# Shaping an antibody against a bacterial SmpA/OmlA lipoprotein

A glutamine stands at the heart of this binding site, with the antibody's heavy-chain loops gathered around it. It belongs to the target, a bacterial lipoprotein SmpA/OmlA domain-containing protein, and the binder is an antibody Fv.

Target sequence: MKRLLMALPLVFIVGCSGFATKTEGTKIKKESVLQIEPGTTTRQMIIDEFGEPSSVKTENGTEKMTYIFKEKKTPSYLGGLVENETRSKEETKTLEVTISDDVVRTFRFKSAEE

Starting antibody: VH: QVQLQESGPGLVKPSETLSLTCTVSGFVYEHLIIHWVRQAPGKGLEWLGVILRDGDTDYNTPFTSRLTISVDTSKNQFSLKLSSVTAADTAVYYCARTFFTRFSHWGQGTLVTVSS VL: EIVLTQSPDFQSVTPKEKVTITCRASQSVDSSLHWYQQKPDQSPKLLIKHASKLASGIPSRFSGSGSGTDFTLTINSLEAEDAATYYCQQLDDDQITFGQGTKLEIK

Numbering runs sequentially along each chain. That glutamine, target Gln35, initially meets heavy-chain Ile33, Arg53 and Phe100. The largely helical surface around it is rich in charge: target Lys27 and Lys29 pair with light-chain Asp92, target Asp48 with light-chain Lys49 and Lys53, and target Glu49 with heavy-chain Arg102.

Each candidate is built from the best design so far, the incumbent, and compared with it. All structures and binding outcomes here are computer predictions, not measurements.

## Candidate 1

Swapping heavy-chain threonine 98 to glutamine and phenylalanine 99 to glycine is strongly disfavored by the calculation. In the incumbent's CDR-H3 loop, Thr98 grazes target Gln35 and Phe99 rests against target Met45. The candidate cannot be placed reliably on the target. Glycine removes a hydrophobic ring and may loosen the loop, but the effects of the two swaps cannot be separated.

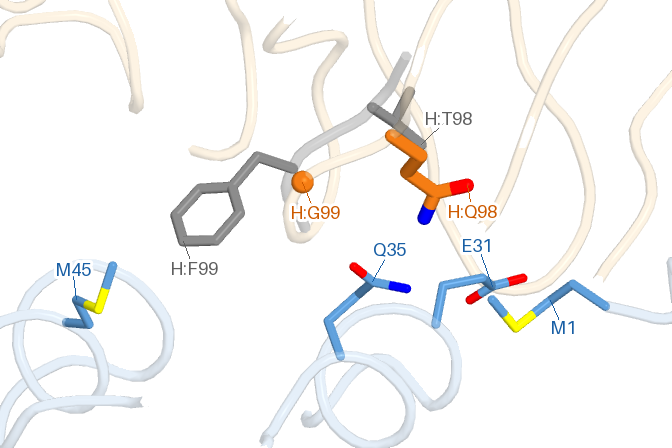
Heavy-chain threonine 98 to glutamine and phenylalanine 99 to glycine, with old side chains gray, new ones orange, and target residues including Glu31, Gln35 and Met45 blue. Throughout, dashed lines are the polar contacts of just the one model drawn; the text counts only contacts that most of the models share.

## Candidate 2

Heavy-chain histidine 31 to tyrosine is heavily disfavored. The histidine, in CDR-H1, only brushes target Glu37, and tyrosine yields no dependable binding geometry. A larger neutral ring may fit poorly beside this acid, though so faint an original contact explains little.

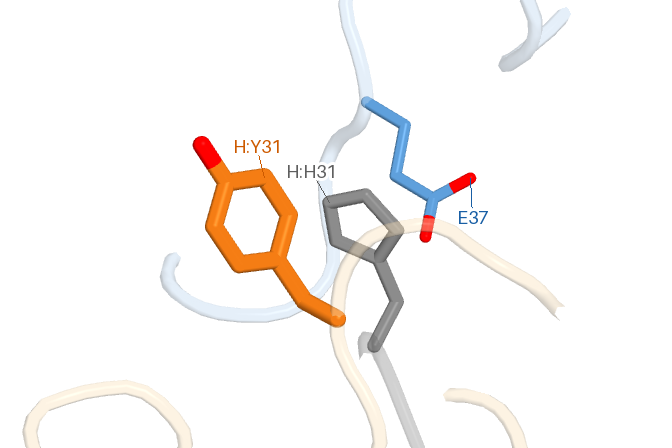
Heavy-chain histidine 31 to tyrosine, with target Glu37.

## Candidate 3

With light-chain histidine 50 to arginine, the calculation favors the incumbent. This CDR-L2 histidine lies against target Asp48 and Glu49. Arginine would seem a natural partner for those acids, yet the modelled complex becomes uncertain. The compact ring's fit may matter more than added charge.

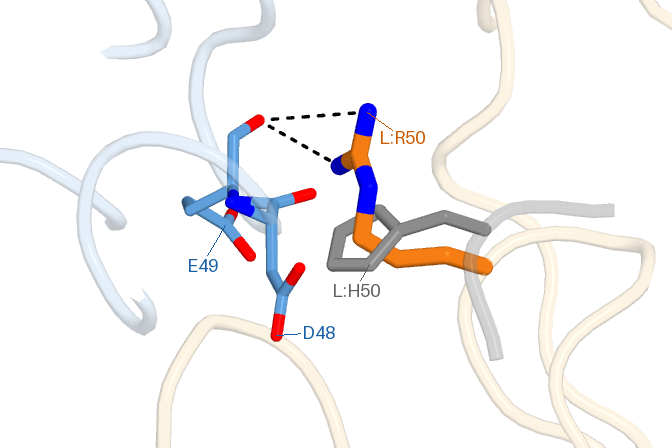
Light-chain histidine 50 to arginine, with target Asp48 and Glu49.

## Candidate 4

Heavy-chain histidine 31 to lysine is favored by the calculation and carried forward. A glancing contact with target Glu37 becomes a salt bridge, although heavy-chain Arg53 loses its hydrogen bond to the backbone of target Leu34. Lysine's flexible reach and positive charge probably suit this acid better than either histidine or tyrosine.

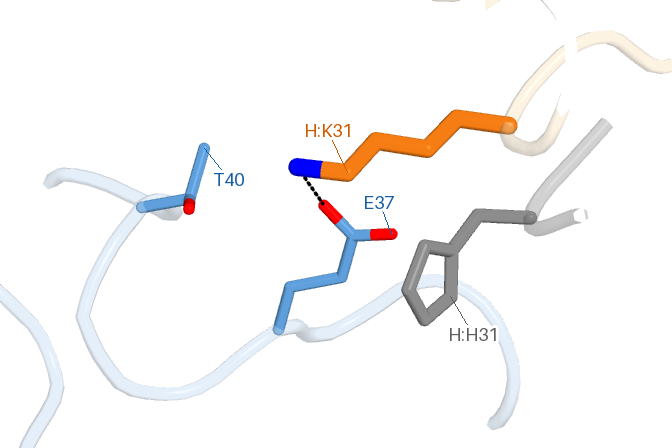
Heavy-chain histidine 31 to lysine, with target Glu37 and Thr40.

## Candidate 5

Pairing heavy-chain phenylalanine 100 to leucine with light-chain aspartate 92 to glycine is strongly disfavored. The CDR-H3 phenylalanine nestles against target Ser32, Gln35 and Glu49, its backbone hydrogen-bonding to that glutamine. The CDR-L3 aspartate forms salt bridges with target Lys27 and Lys29. No trustworthy arrangement emerges, plausibly because a broad ring and a complementary charge disappear together.

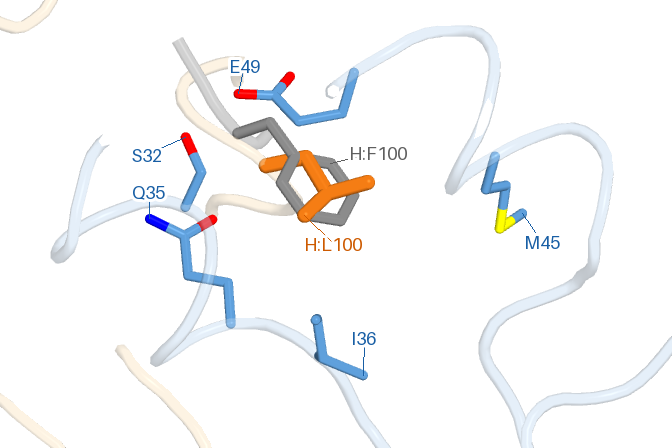
Heavy-chain phenylalanine 100 to leucine, with target Ser32, Gln35, Ile36, Met45 and Glu49.

## Candidate 6

Light-chain lysine 49 to asparagine comes with light-chain histidine 50 to tyrosine, and the calculation sharply disfavors the pair. The framework lysine has no stable target contact in this incumbent, whereas the histidine touches target Asp48 and Glu49 and hydrogen-bonds to the former's backbone. The candidate's placement is unresolved. Losing histidine is the likelier cause, though neither swap is tested alone.

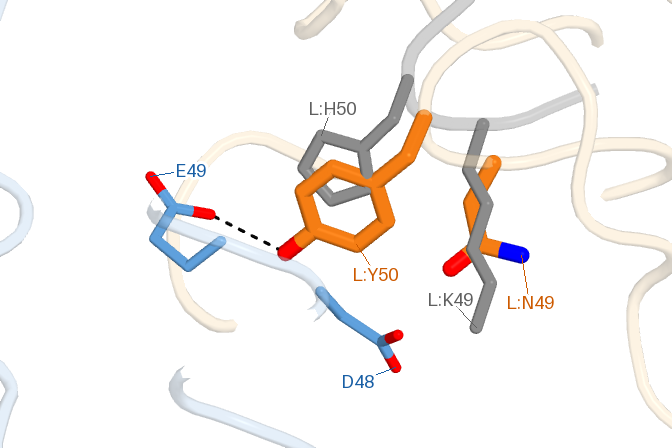
Light-chain lysine 49 to asparagine and histidine 50 to tyrosine, with target Asp48 and Glu49.

## Candidate 7

Heavy-chain threonine 101 to serine is disfavored. The CDR-H3 threonine skims target Lys29, Ser32 and Glu49, while serine hydrogen-bonds to that glutamate. Heavy-chain Arg53 also regains its bond to target Leu34, and light-chain Lys53 settles against target Asp48.

However, light-chain Asp30 loses a hydrogen bond to the backbone of target Lys27, and light-chain Asp92 loses its salt bridge with target Lys29. These losses may outweigh the gains.

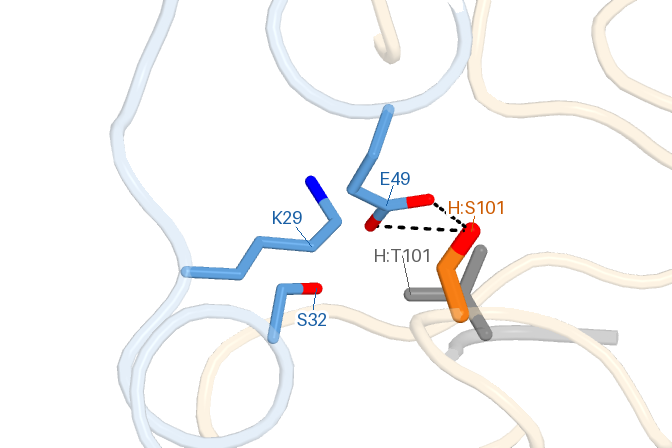
Heavy-chain threonine 101 to serine, with target Lys29, Ser32 and Glu49.

## Candidate 8

Heavy-chain glutamate 30 to lysine and threonine 98 to leucine are together favored by the calculation, making a new incumbent. Neither old residue holds a steady contact; the new lysine lightly touches target Glu37, and the leucine target Gln35. Heavy-chain Lys31 gains hydrogen bonds to the backbones of target Leu34 and Ile36, while heavy-chain Arg53 gives up a salt bridge with target Glu37.

Reversing a negative charge near an acid could help, as could firmer packing within CDR-H3. The credit belongs to the pair.

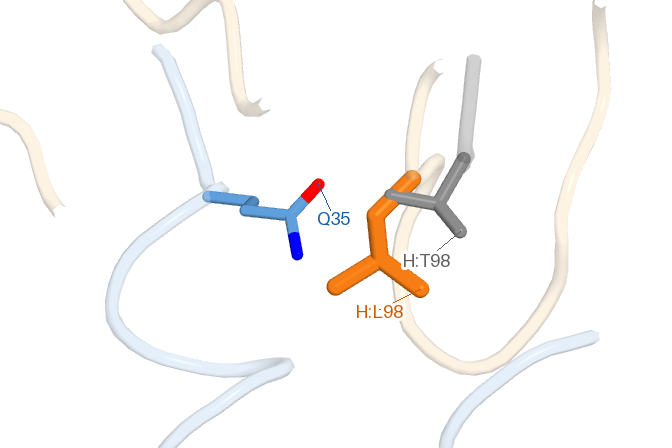
Heavy-chain threonine 98 to leucine, with target Gln35.

## Candidate 9

Heavy-chain threonine 101 to serine, tried on this new incumbent, comes out about even and is not kept. Serine again trades faint contacts with target Lys29, Ser32 and Glu49 for a hydrogen bond to the glutamate, now without the earlier light-chain losses. A swap's effect appears to depend on the surrounding sequence.

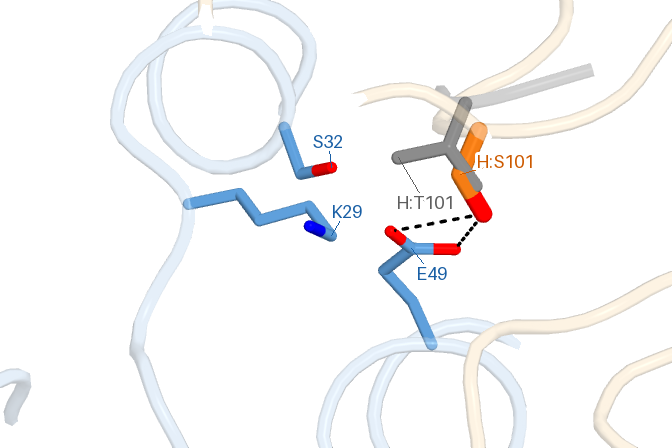
Heavy-chain threonine 101 to serine, beside target Lys29, Ser32 and Glu49.

## Candidate 10

Changing heavy-chain leucine 98 to glutamine is disfavored by the calculation. Both side chains scarcely reach target Gln35, but contacts slip elsewhere. Heavy-chain Lys31 loses its bond to the backbone of target Ile36, and light-chain Asp30 and Asp94 stop packing against target Thr26 and Glu31, respectively. Leucine may support the loops indirectly in a way polar glutamine cannot.

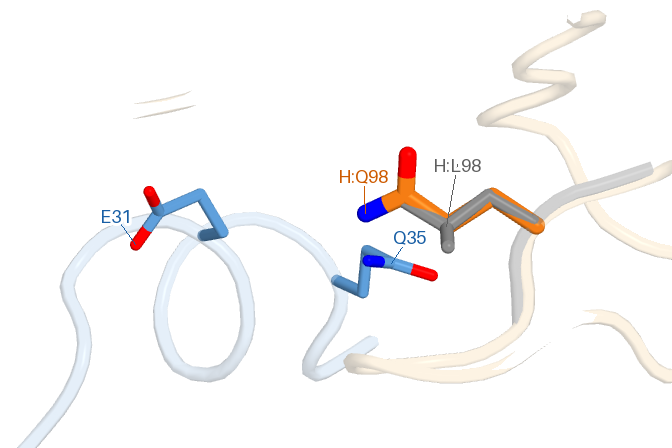
Heavy-chain leucine 98 to glutamine, with target Glu31 and Gln35.

## Candidate 11

Heavy-chain leucine 98 to phenylalanine plus threonine 101 to valine is strongly disfavored. The leucine grazes target Gln35, and the threonine target Lys29, Ser32 and Glu49; their replacements give no reliable complex. Crowding by the ring or loss of threonine's hydroxyl might disturb CDR-H3, but the contacts do not settle the cause.

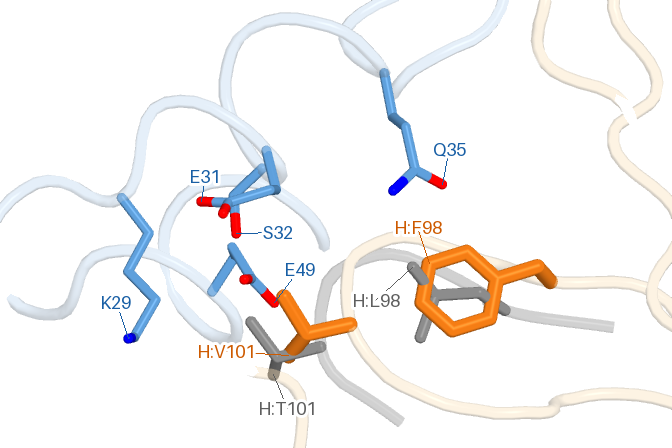
Heavy-chain leucine 98 to phenylalanine and threonine 101 to valine, with target Lys29, Glu31, Ser32, Gln35 and Glu49.

## Candidate 12

Light-chain aspartate 94 to tryptophan is favored and joins the incumbent. The CDR-L3 aspartate presses a negative charge against target Glu31. Tryptophan removes that repulsion, keeps the packing and backbone hydrogen bond to the glutamate, and extends onto hydrophobic target Leu34. Light-chain Asp93 also gains a salt bridge with target Lys30. Better charge matching and broader packing may both contribute.

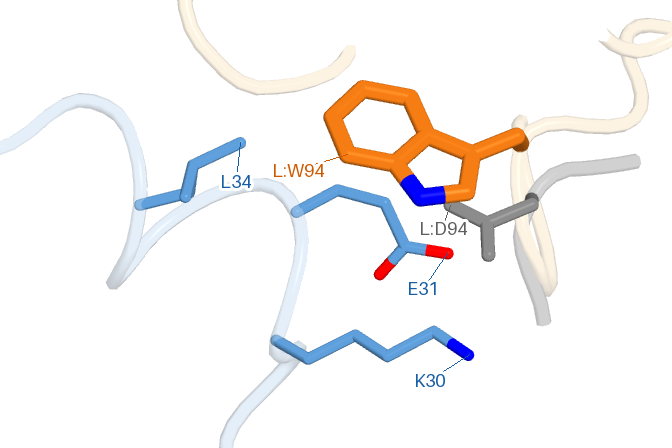
Light-chain aspartate 94 to tryptophan, with target Lys30, Glu31 and Leu34.

## Candidate 13

Light-chain tryptophan 94 to serine is a swap the calculation disfavors. The backbone bond to target Glu31 survives, but packing against target Glu31 and Leu34 disappears. Heavy-chain Lys31 also loses its contacts with target Leu34, Gln35 and Ile36. Since serine is uncharged too, tryptophan's large surface probably offers something beyond charge removal.

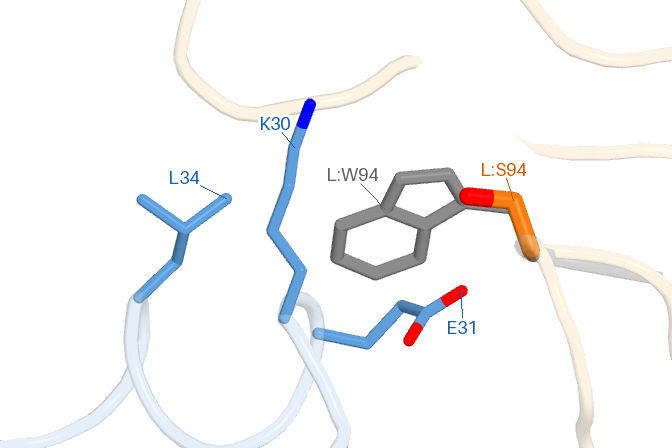
Light-chain tryptophan 94 to serine, with target Lys30, Glu31 and Leu34.

## Candidate 14

Heavy-chain tyrosine 29 to histidine leaves the prediction essentially unchanged, so the incumbent stays. The CDR-H1 tyrosine lies against target Glu37 and Thr40, while histidine makes no lasting contact. That packing appears dispensable.

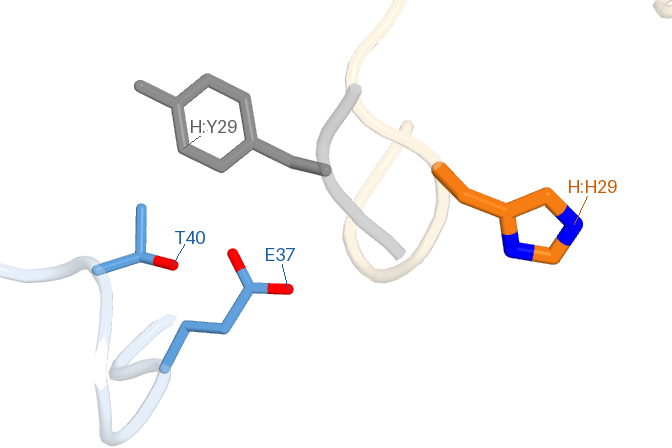
Heavy-chain tyrosine 29 to histidine, with target Glu37 and Thr40.

## Candidate 15

Heavy-chain tyrosine 29 to phenylalanine with light-chain glutamine 95 to isoleucine is neither favored nor disfavored, and is not retained. Phenylalanine keeps the packing against target Glu37 and Thr40 and adds target Met45. Neither residue at the CDR-L3 position steadily engages the target.

Heavy-chain Arg53 gains packing against target Gln35, but heavy-chain Lys31 releases target Leu34, Gln35 and Ile36, and light-chain Asp92 approaches like-charged target Glu31. Gains and losses may cancel.

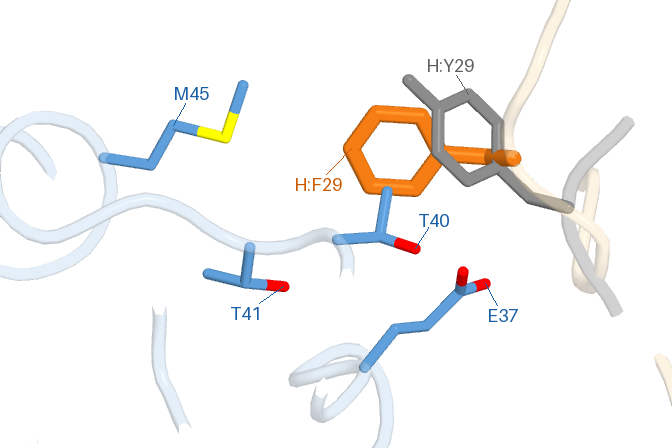
Heavy-chain tyrosine 29 to phenylalanine, with target Glu37, Thr40, Thr41 and Met45.

## Candidate 16

Heavy-chain arginine 53 to isoleucine and light-chain aspartate 92 to serine roughly tie with the incumbent, which stands. In CDR-H2, a hydrogen bond to the backbone of target Leu34 dwindles to a light touch. In CDR-L3, salt bridges with target Lys27 and Lys29 give way to faint contacts with target Lys29 and Glu31.

The contacts do not explain the tie, although exposed polar interactions often add little because water competes for them. This tolerance hints that losing heavy-chain Phe100 is the larger problem in candidate 5.

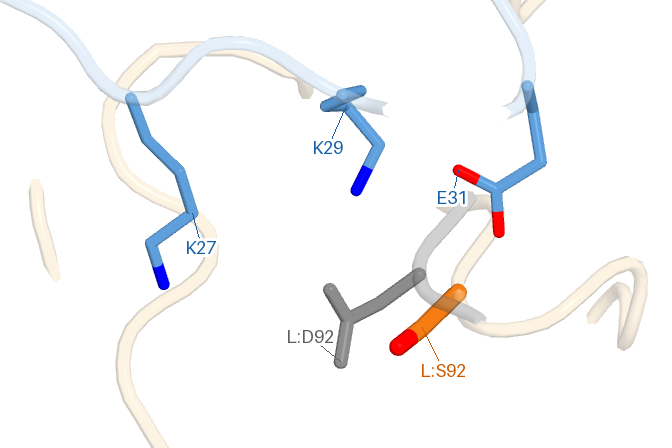
Light-chain aspartate 92 to serine, with target Lys27, Lys29 and Glu31.

## Candidate 17

For heavy-chain tyrosine 29 to leucine, the calculation shows no clear preference, and tyrosine stays. Leucine drops the packing against target Glu37 and Thr40. Heavy-chain Lys31 again releases target Leu34, Gln35 and Ile36, and light-chain Asp92 nears target Glu31. A new salt bridge between heavy-chain Arg53 and target Glu37 may compensate.

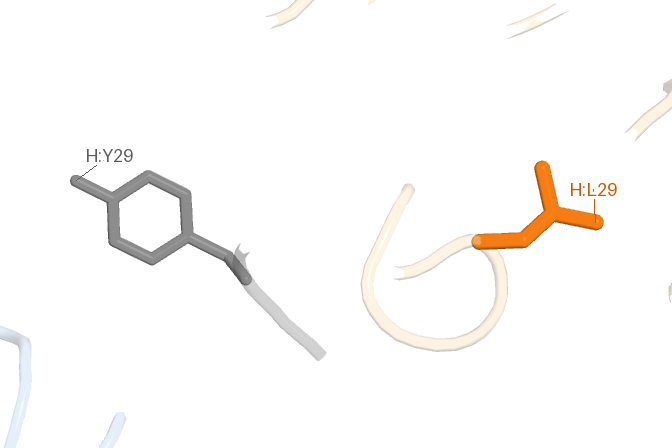
Heavy-chain tyrosine 29 to leucine, with the old binder overlaid on the new pose and no target residue near enough to draw.

## The final design

The best design is candidate 12, strongly favored over the start and with a confidently predicted interface. It carries heavy-chain glutamate 30 to lysine, histidine 31 to lysine and threonine 98 to leucine, plus light-chain aspartate 94 to tryptophan.

Final antibody: VH: QVQLQESGPGLVKPSETLSLTCTVSGFVYKKLIIHWVRQAPGKGLEWLGVILRDGDTDYNTPFTSRLTISVDTSKNQFSLKLSSVTAADTAVYYCARLFFTRFSHWGQGTLVTVSS VL: EIVLTQSPDFQSVTPKEKVTITCRASQSVDSSLHWYQQKPDQSPKLLIKHASKLASGIPSRFSGSGSGTDFTLTINSLEAEDAATYYCQQLDDWQITFGQGTKLEIK

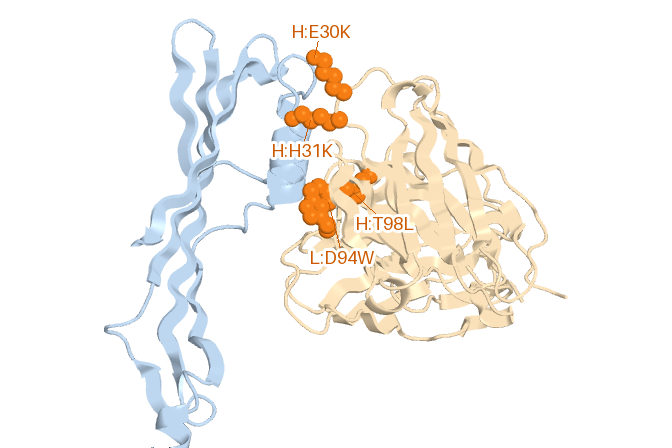
The whole final complex, with the target pale blue, the binder pale orange, and side chains that differ from the start as orange spheres.

## What this target wants

The predictions favor keeping rings at the core: heavy-chain Phe99 against target Met45, heavy-chain Phe100 against target Gln35, and light-chain His50 against target Asp48 and Glu49. The evidence for the phenylalanines comes only from paired swaps. Heavy-chain Arg102 and light-chain Lys53 supply salt bridges to that acidic patch, though neither is varied.

Around the core, they favor a flexible positive side chain at heavy-chain 31 near target Glu37, leucine at heavy-chain 98, and a large aromatic at light-chain 94 reaching target Leu34. Heavy-chain Lys30 may help but is never isolated. Heavy-chain 29 tolerates several side chains, and heavy-chain 53 and light-chain 92 tolerate one joint replacement.

The predictions argue against tyrosine at heavy-chain 31, glutamine at heavy-chain 98, arginine at light-chain 50, and aspartate or serine at light-chain 94. They also give no reason to replace heavy-chain Thr101, where even a new hydrogen bond brings no computed advantage.